Fitting a nanobody to the loops of a VOC family protein

The site on this VOC family protein from Burkholderiales posed an awkward chemical problem. It consisted mostly of loops, where small residues and exposed backbone lay among a few aromatic and charged side chains. A binder had to cover shallow nonpolar patches without leaving the nearby polar groups buried and unpaired.

Target sequence, possibly one domain of the protein: MDEPQLSQQVLKLGAARVFVYDLAAAHAFYSGKLGLRLKTSNARFGYLVYDAGRTELVVGAVAPDAKEDDHAMVGRVTGLSFYVDNIAAMHRALLAREVFFSAPPKRQPWGGIMATFADPAGNQLNLLQLRG

Starting nanobody: QVKLQESGGGLVQPGGSLRLSCASSVPLSSLNKMGWYRQAPGKQRELVAGIIRSGNTYYADSVKGRFTISRDDAKNTVFLQMNSLTTEDTAVYYCNAVRWVGYDRSSYWGQGTQVTVSS

The two are predicted to dock like this:
Amino acid sequence: MDEPQLSQQVLKLGAARVFVYDLAAAHAFYSGKLGLRLKTSNARFGYLVYDAGRTELVVGAVAPDAKEDDHAMVGRVTGLSFYVDNIAAMHRALLAREVFFSAPPKRQPWGGIMATFADPAGNQLNLLQLRG
Amino acid sequence: QVKLQESGGGLVQPGGSLRLSCASSVPLSSLNKMGWYRQAPGKQRELVAGIIRSGNTYYADSVKGRFTISRDDAKNTVFLQMNSLTTEDTAVYYCNAVRWVGYDRSSYWGQGTQVTVSS
């Protein structure tokens, strides 16, 4: 007789962060161009929170007089990917909205299709289609 | 290595203008972003303005509307046009460039150019 095993609490990735200097420009990009829904506006405390599906995307402001390590966080290769069902269509839509892509979608050695784009602060992010 | 050389600093009266230049030893297209920082005596270095490969620009609030960053890819040069200068703009201005290769970040700095705003 198999009793249900109590589920073990596991870690869930709740948020990912990118850093900018100009929150208003970032909002125009993440909401206006990418279509992410703003969940929380904490601009007074220097951040905005977006619904990114199974996780949140937090966009944080770095002060102009911050330390060098904080400046290094702005405009970085983030490693973050947004899954898409049809990367060709999404790439075309984002190009029409003047989103900068460093290259068109390209199949990766591991089988996925990826395209890299940048936000207004230079943070690099990806579109990712897992299956063609 | 990326070498950066600033020019255009000097002495100017309040309300005046200066144009800073930063020449890069490599094509600007090979750099992820370039920008200007400044450091006044006794203060921490602070961002002034930046420009990324896409052409997007960003500014510190204290200079927005008065300063304009731009680039000339043919000359491998980034400019900072500074208008309506005040004594609070007095500082050493540094050019900065950032390059990413994969996840490896390199940051390069010029030697700095002095801007002095005084009556």

All structures, and all verdicts on whether binding rose, fell or held, came from computation and not experiment. Numbering runs sequentially along each chain, without an antibody scheme. Each candidate was built from the current lead, initially the starting nanobody, and compared with it.

1. With I52Q, N56S and Y103N, the nanobody was predicted to bind far worse. In the lead, Ile52 of CDR2 lay against the target's Pro120, Ala121 and Gly122, and Asn56 touched Pro120. Tyr103 of CDR3 covered the target's Val77 and Gly79. The candidate had no reliable bound structure, but replacing two large packing groups with polar amides plausibly left those patches poorly covered.

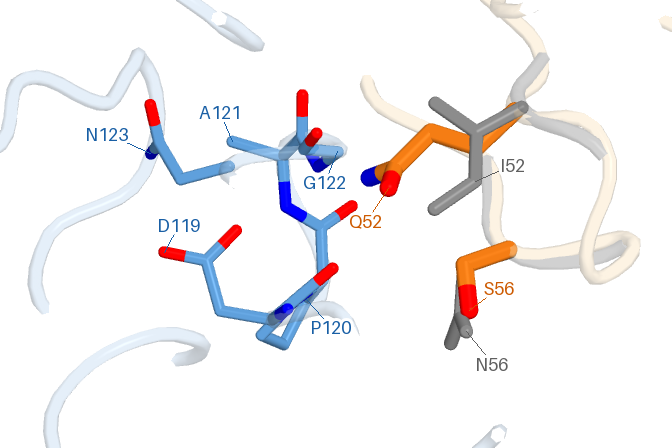
I52Q and N56S overlaid on the lead's pose near target Asp119 to Asn123, with old side chains gray, new ones orange and target residues blue. Here and below, any dashes link polar atoms that lie close in one sampled model; a bond that most other predictions lack is treated as absent in the text.

2. For I52V, N56S and Y58R, the computation gave much weaker binding. The binder's Tyr58, also in CDR2, had rested on the target's Tyr21 and Ala121. Arginine offered a flexible, charged chain in place of that flat ring, while the other two edits shortened nearby side chains. No trustworthy complex emerged to show which change mattered.

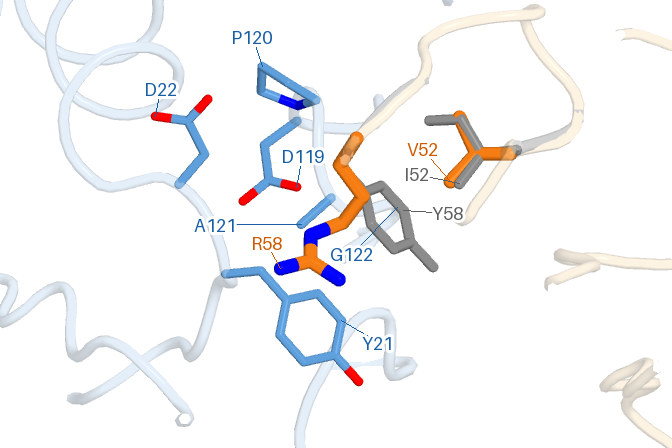
Y58R and I52V overlaid on the lead's pose near target Tyr21, Asp22 and Pro120.

3. As a result of R53Q, Y103F and R105Y, much of the predicted affinity was lost. The binder's Arg53 had only grazed the target's Phe100, and Arg105 in CDR3 had leaned on Ala72 in a target helix. Position 103 stayed aromatic, but two positive charges disappeared and a rigid ring arrived at 105. That ring may have fitted badly, although the binding mode was too uncertain to tell.

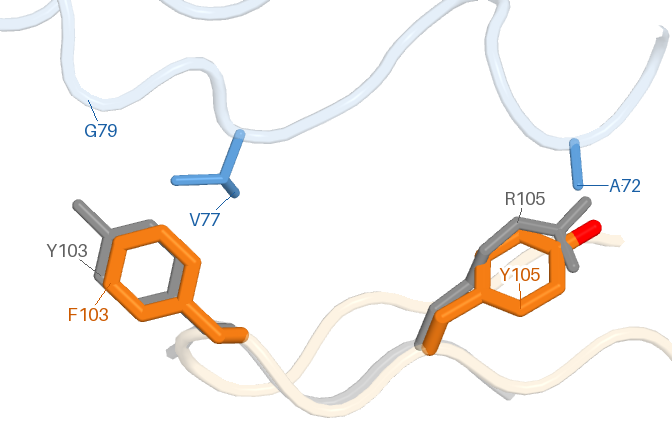
Y103F and R105Y beside target Ala72, Val77 and Gly79.

4. The interface with S54I, W100F and R105L looked far poorer than the current lead's in the prediction. The binder's Trp100 had packed on the target's Arg76 and Val77 and hydrogen bonded to the backbone of Gly75, a bond phenylalanine's ring could not make. Ser54 had touched the target's Phe100, and Arg105 its Ala72. No convincing placement was found, which suggested that making contact residues purely hydrocarbon was not enough.

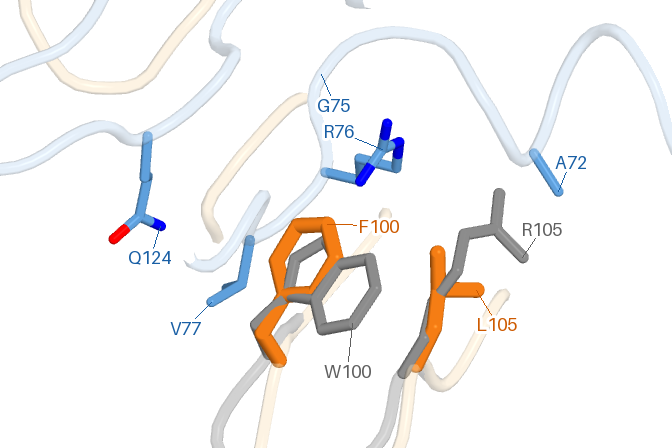
W100F and R105L overlaid on the lead's pose near target Ala72, Gly75, Arg76 and Val77.

5. The predicted binding outlook for K33L with S54Y was strongly negative. Lys33 in CDR1 had donated a hydrogen bond to the backbone of the target's Val74, and leucine had no side-chain donor to replace it. Tyrosine at 54 also needed much more room than serine beside the target's Phe100. Either could explain why the model found no settled complex.

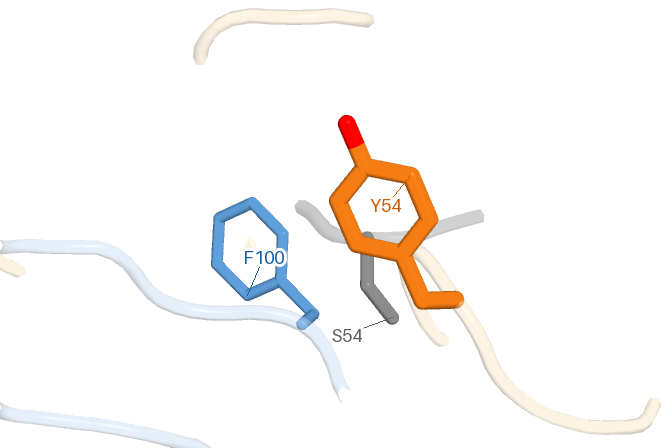
S54Y beside target Phe100.

6. With N56S, W100Y and Y103F, the nanobody was predicted to bind far better, and this became the current lead. Ser56 still touched the target's Pro120, and Phe103 covered Val77 and Gly79 as tyrosine had. Tyr100 kept the packing on the target's Arg76 and Val77 but gave up the hydrogen bond to Gly75. The contacts alone did not explain the gain. Slightly smaller side chains may have seated better, but no single edit could take the credit, and two had already appeared in poor candidates.

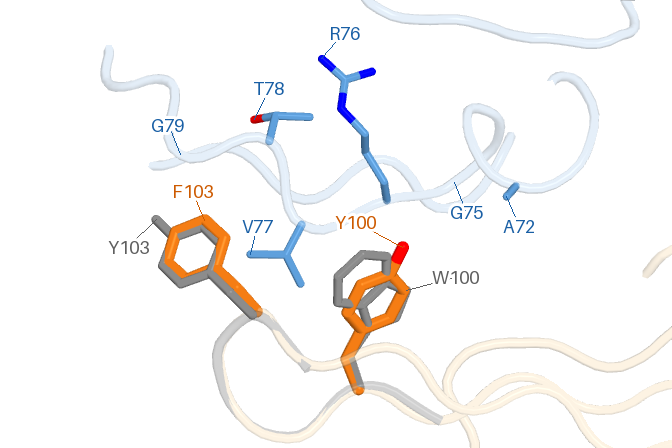
W100Y and Y103F beside target Ala72 and Gly75 to Gly79.

7. For S54Y and G102D, computed binding was much weaker than the new lead's. The binder's Gly102 had just brushed the target's Val77, so aspartate brought a charge near a nonpolar side chain and may have restricted the CDR3 backbone. Tyrosine again replaced the small Ser54 next to the target's Phe100. Crowding was plausible, though there was no dependable structure to inspect.

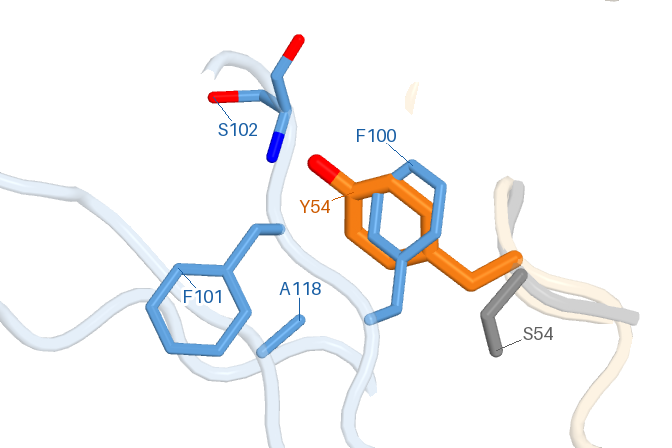
S54Y overlaid on the lead's pose near target Phe100, Phe101, Ser102 and Ala118.

8. N32L, I52S and Y58V together cost a great deal of predicted affinity. Asn32 in CDR1 had made only marginal contact with the target's Gln124. The other edits shrank Ile52 and Tyr58, which had both rested on the target's Ala121 and its neighbors. Removing so much packing surface probably undermined CDR2, and the candidate could not be placed with confidence.

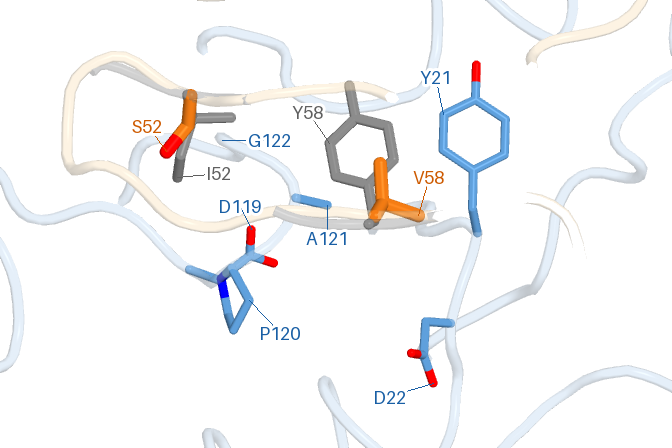
I52S and Y58V overlaid on the lead's pose near target Tyr21 and Asp119 to Gly122.

9. The interface with Y58F and R105M was predicted to fall far short of the current lead's. Phenylalanine kept the ring that had met the target's Tyr21 and Ala121, and methionine kept a long chain like the one that had met Ala72. Even so, no credible complex formed. The lost hydroxyl or the lost charge may have mattered, but the earlier packing contacts did not explain why.

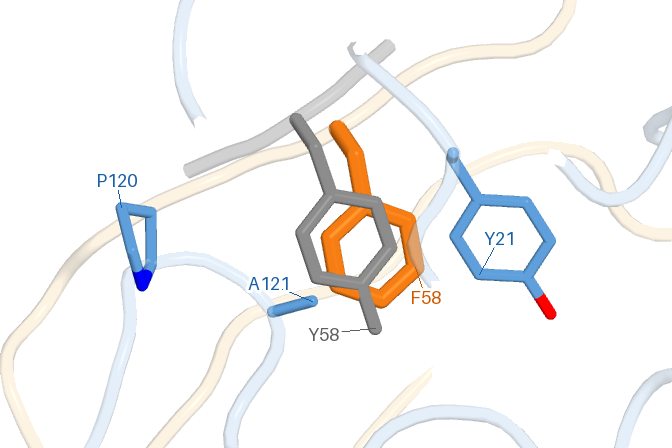
Y58F beside target Tyr21, Pro120 and Ala121.

10. For S56N with Y100L, the predicted outlook was very unfavorable. The first edit restored the original asparagine beside the target's Pro120. The second removed the ring that had lain on the target's Arg76 and Val77. Leucine probably matched that surface less well than a flat aromatic, although the unresolved binding mode left this an inference.

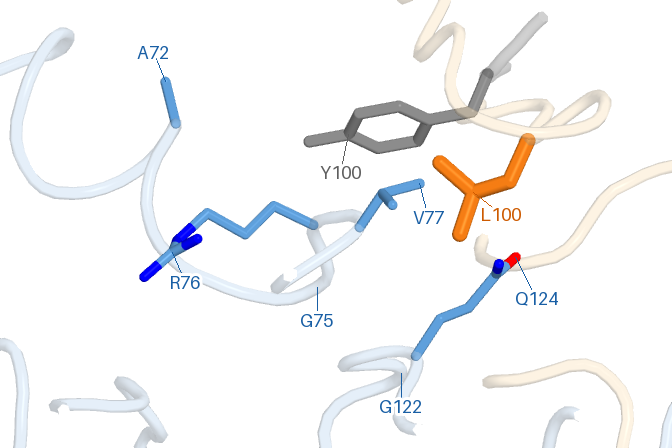
Y100L beside target Ala72, Gly75, Arg76 and Val77.

11. With Y58D, Y100F and G102N, the nanobody was expected to bind far worse. Aspartate removed the ring from the target's Tyr21 and Ala121 and put a negative charge in the neighborhood of its Asp22. In CDR3, position 100 lost its hydroxyl and 102 gained a side chain near the target's Val77. No reliable arrangement was found, so these effects could not be separated.

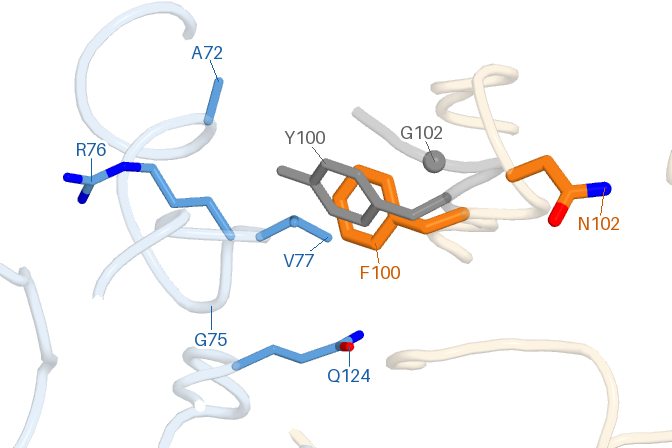
Y100F and G102N overlaid on the lead's pose near target Gly75, Arg76 and Val77.

12. Much weaker binding was computed for R53A with Y58R. The binder's Arg53 had only skimmed the target's Phe100 and Ser102, so alanine removed little direct contact. Losing Tyr58 from the target's Tyr21 and Ala121 seemed the likelier cause, as in candidate 2, though again the complex was too uncertain to read.

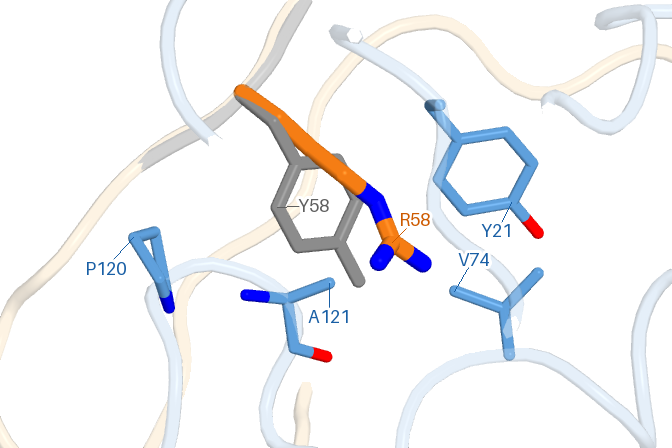
Y58R overlaid on the lead's pose near target Tyr21, Val74, Pro120 and Ala121.

13. As a result of S54Q and F103L, predicted affinity dropped sharply. Gln54 still touched the target's Phe100, but Leu103 reached only Val77, where phenylalanine had also covered Gly79. The binder's unedited Tyr58 lost its contact with the target's Ala121 as well. Glycine leaves backbone exposed for a flat ring to lie on, which may explain why leucine did less, while the longer Gln54 may have nudged CDR2.

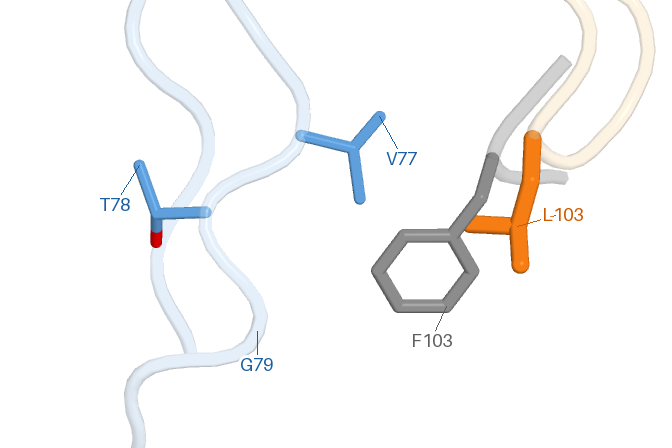
F103L beside target Val77, Thr78 and Gly79.

14. The interface with I52V and R53Q was predicted to beat the current lead's, and this candidate replaced it. Gln53 packed on the target's Phe100, which arginine had only grazed. Val52 kept the target's Gly122 but let go of Pro120 and Ala121, and the binder's framework Glu46 lost contact with the target's Pro64. A better fit against Phe100 may have outweighed those losses, though neither edit was tested alone. Both had appeared in poor candidates with different partners.

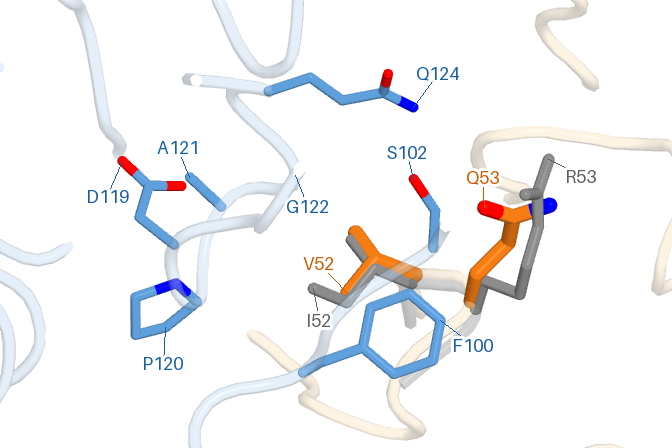
I52V and R53Q beside target Phe100, Ser102 and Asp119 to Gly122.

15. The predicted binding outlook for S54F with Y100N was strongly negative. Phenylalanine added bulk where Ser54 had met the target's Phe100, and asparagine stripped away the ring covering the target's Arg76 and Val77. No firm binding mode appeared, consistent with crowding at one patch or lost coverage at the other.

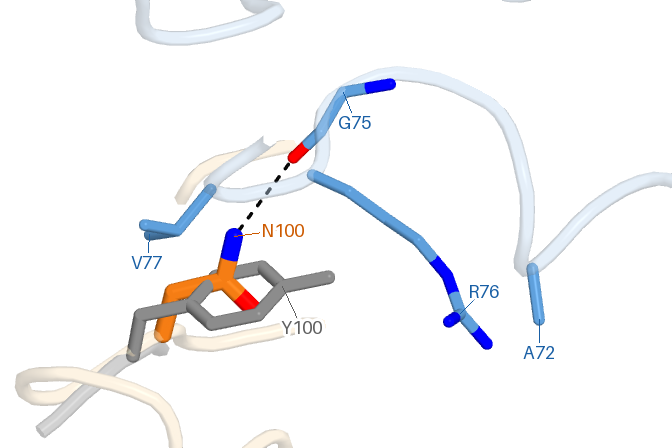
Y100N beside target Ala72, Gly75, Arg76 and Val77.

Candidate 14 was the best overall, carrying N56S, W100Y and Y103F from candidate 6 plus I52V and R53Q. Its interface was modelled with confidence, and its predicted binding was far better than the starting nanobody's.

Final sequence: QVKLQESGGGLVQPGGSLRLSCASSVPLSSLNKMGWYRQAPGKQRELVAGIVQSGSTYYADSVKGRFTISRDDAKNTVFLQMNSLTTEDTAVYYCNAVRYVGFDRSSYWGQGTQVTVSS

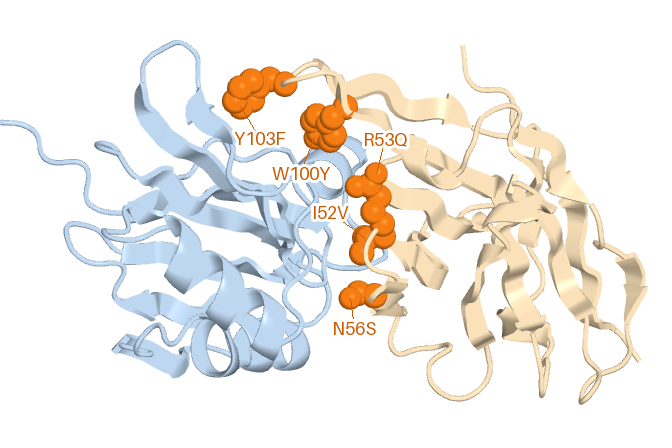
The final complex, with the target pale blue, the binder pale orange and side chains differing from the start as orange spheres.

The predictions favored three aromatic rings on the binder: Tyr58 against the target's Tyr21 and Ala121, Tyr100 against Arg76 and Val77, and Phe103 across Val77 and Gly79. Elsewhere in CDR2 they favored modest side chains, with Val52 on the target's Gly122, Ser56 on Pro120, and Gln53 and Ser54 on Phe100. The binder's Lys33 supplied a hydrogen bond to the target's Val74 backbone, and Arg105 rested on Ala72.

The unedited framework also carried part of the modelled interface. Its Leu47 packed on the target's Tyr21 and Pro64 and made a backbone hydrogen bond with Pro64, while Tyr37, Glu46 and Ala60 met the target's His71, Asp65 and Pro64 respectively. The binder's Arg45 and Lys64 formed salt bridges with the target's Glu68 and Asp22.

The predictions disfavored candidates that enlarged the binder's Ser54 or Gly102, replaced Lys33, Tyr58 or Arg105, put a polar residue at 52, or removed the ring at 100 or 103. Phenylalanine at 100 also appeared only in poor candidates. Because edits always came in groups, these were warnings about combinations. Overall, the predictions favored keeping the rings and backbone hydrogen bonds of the final design and making only small adjustments around them.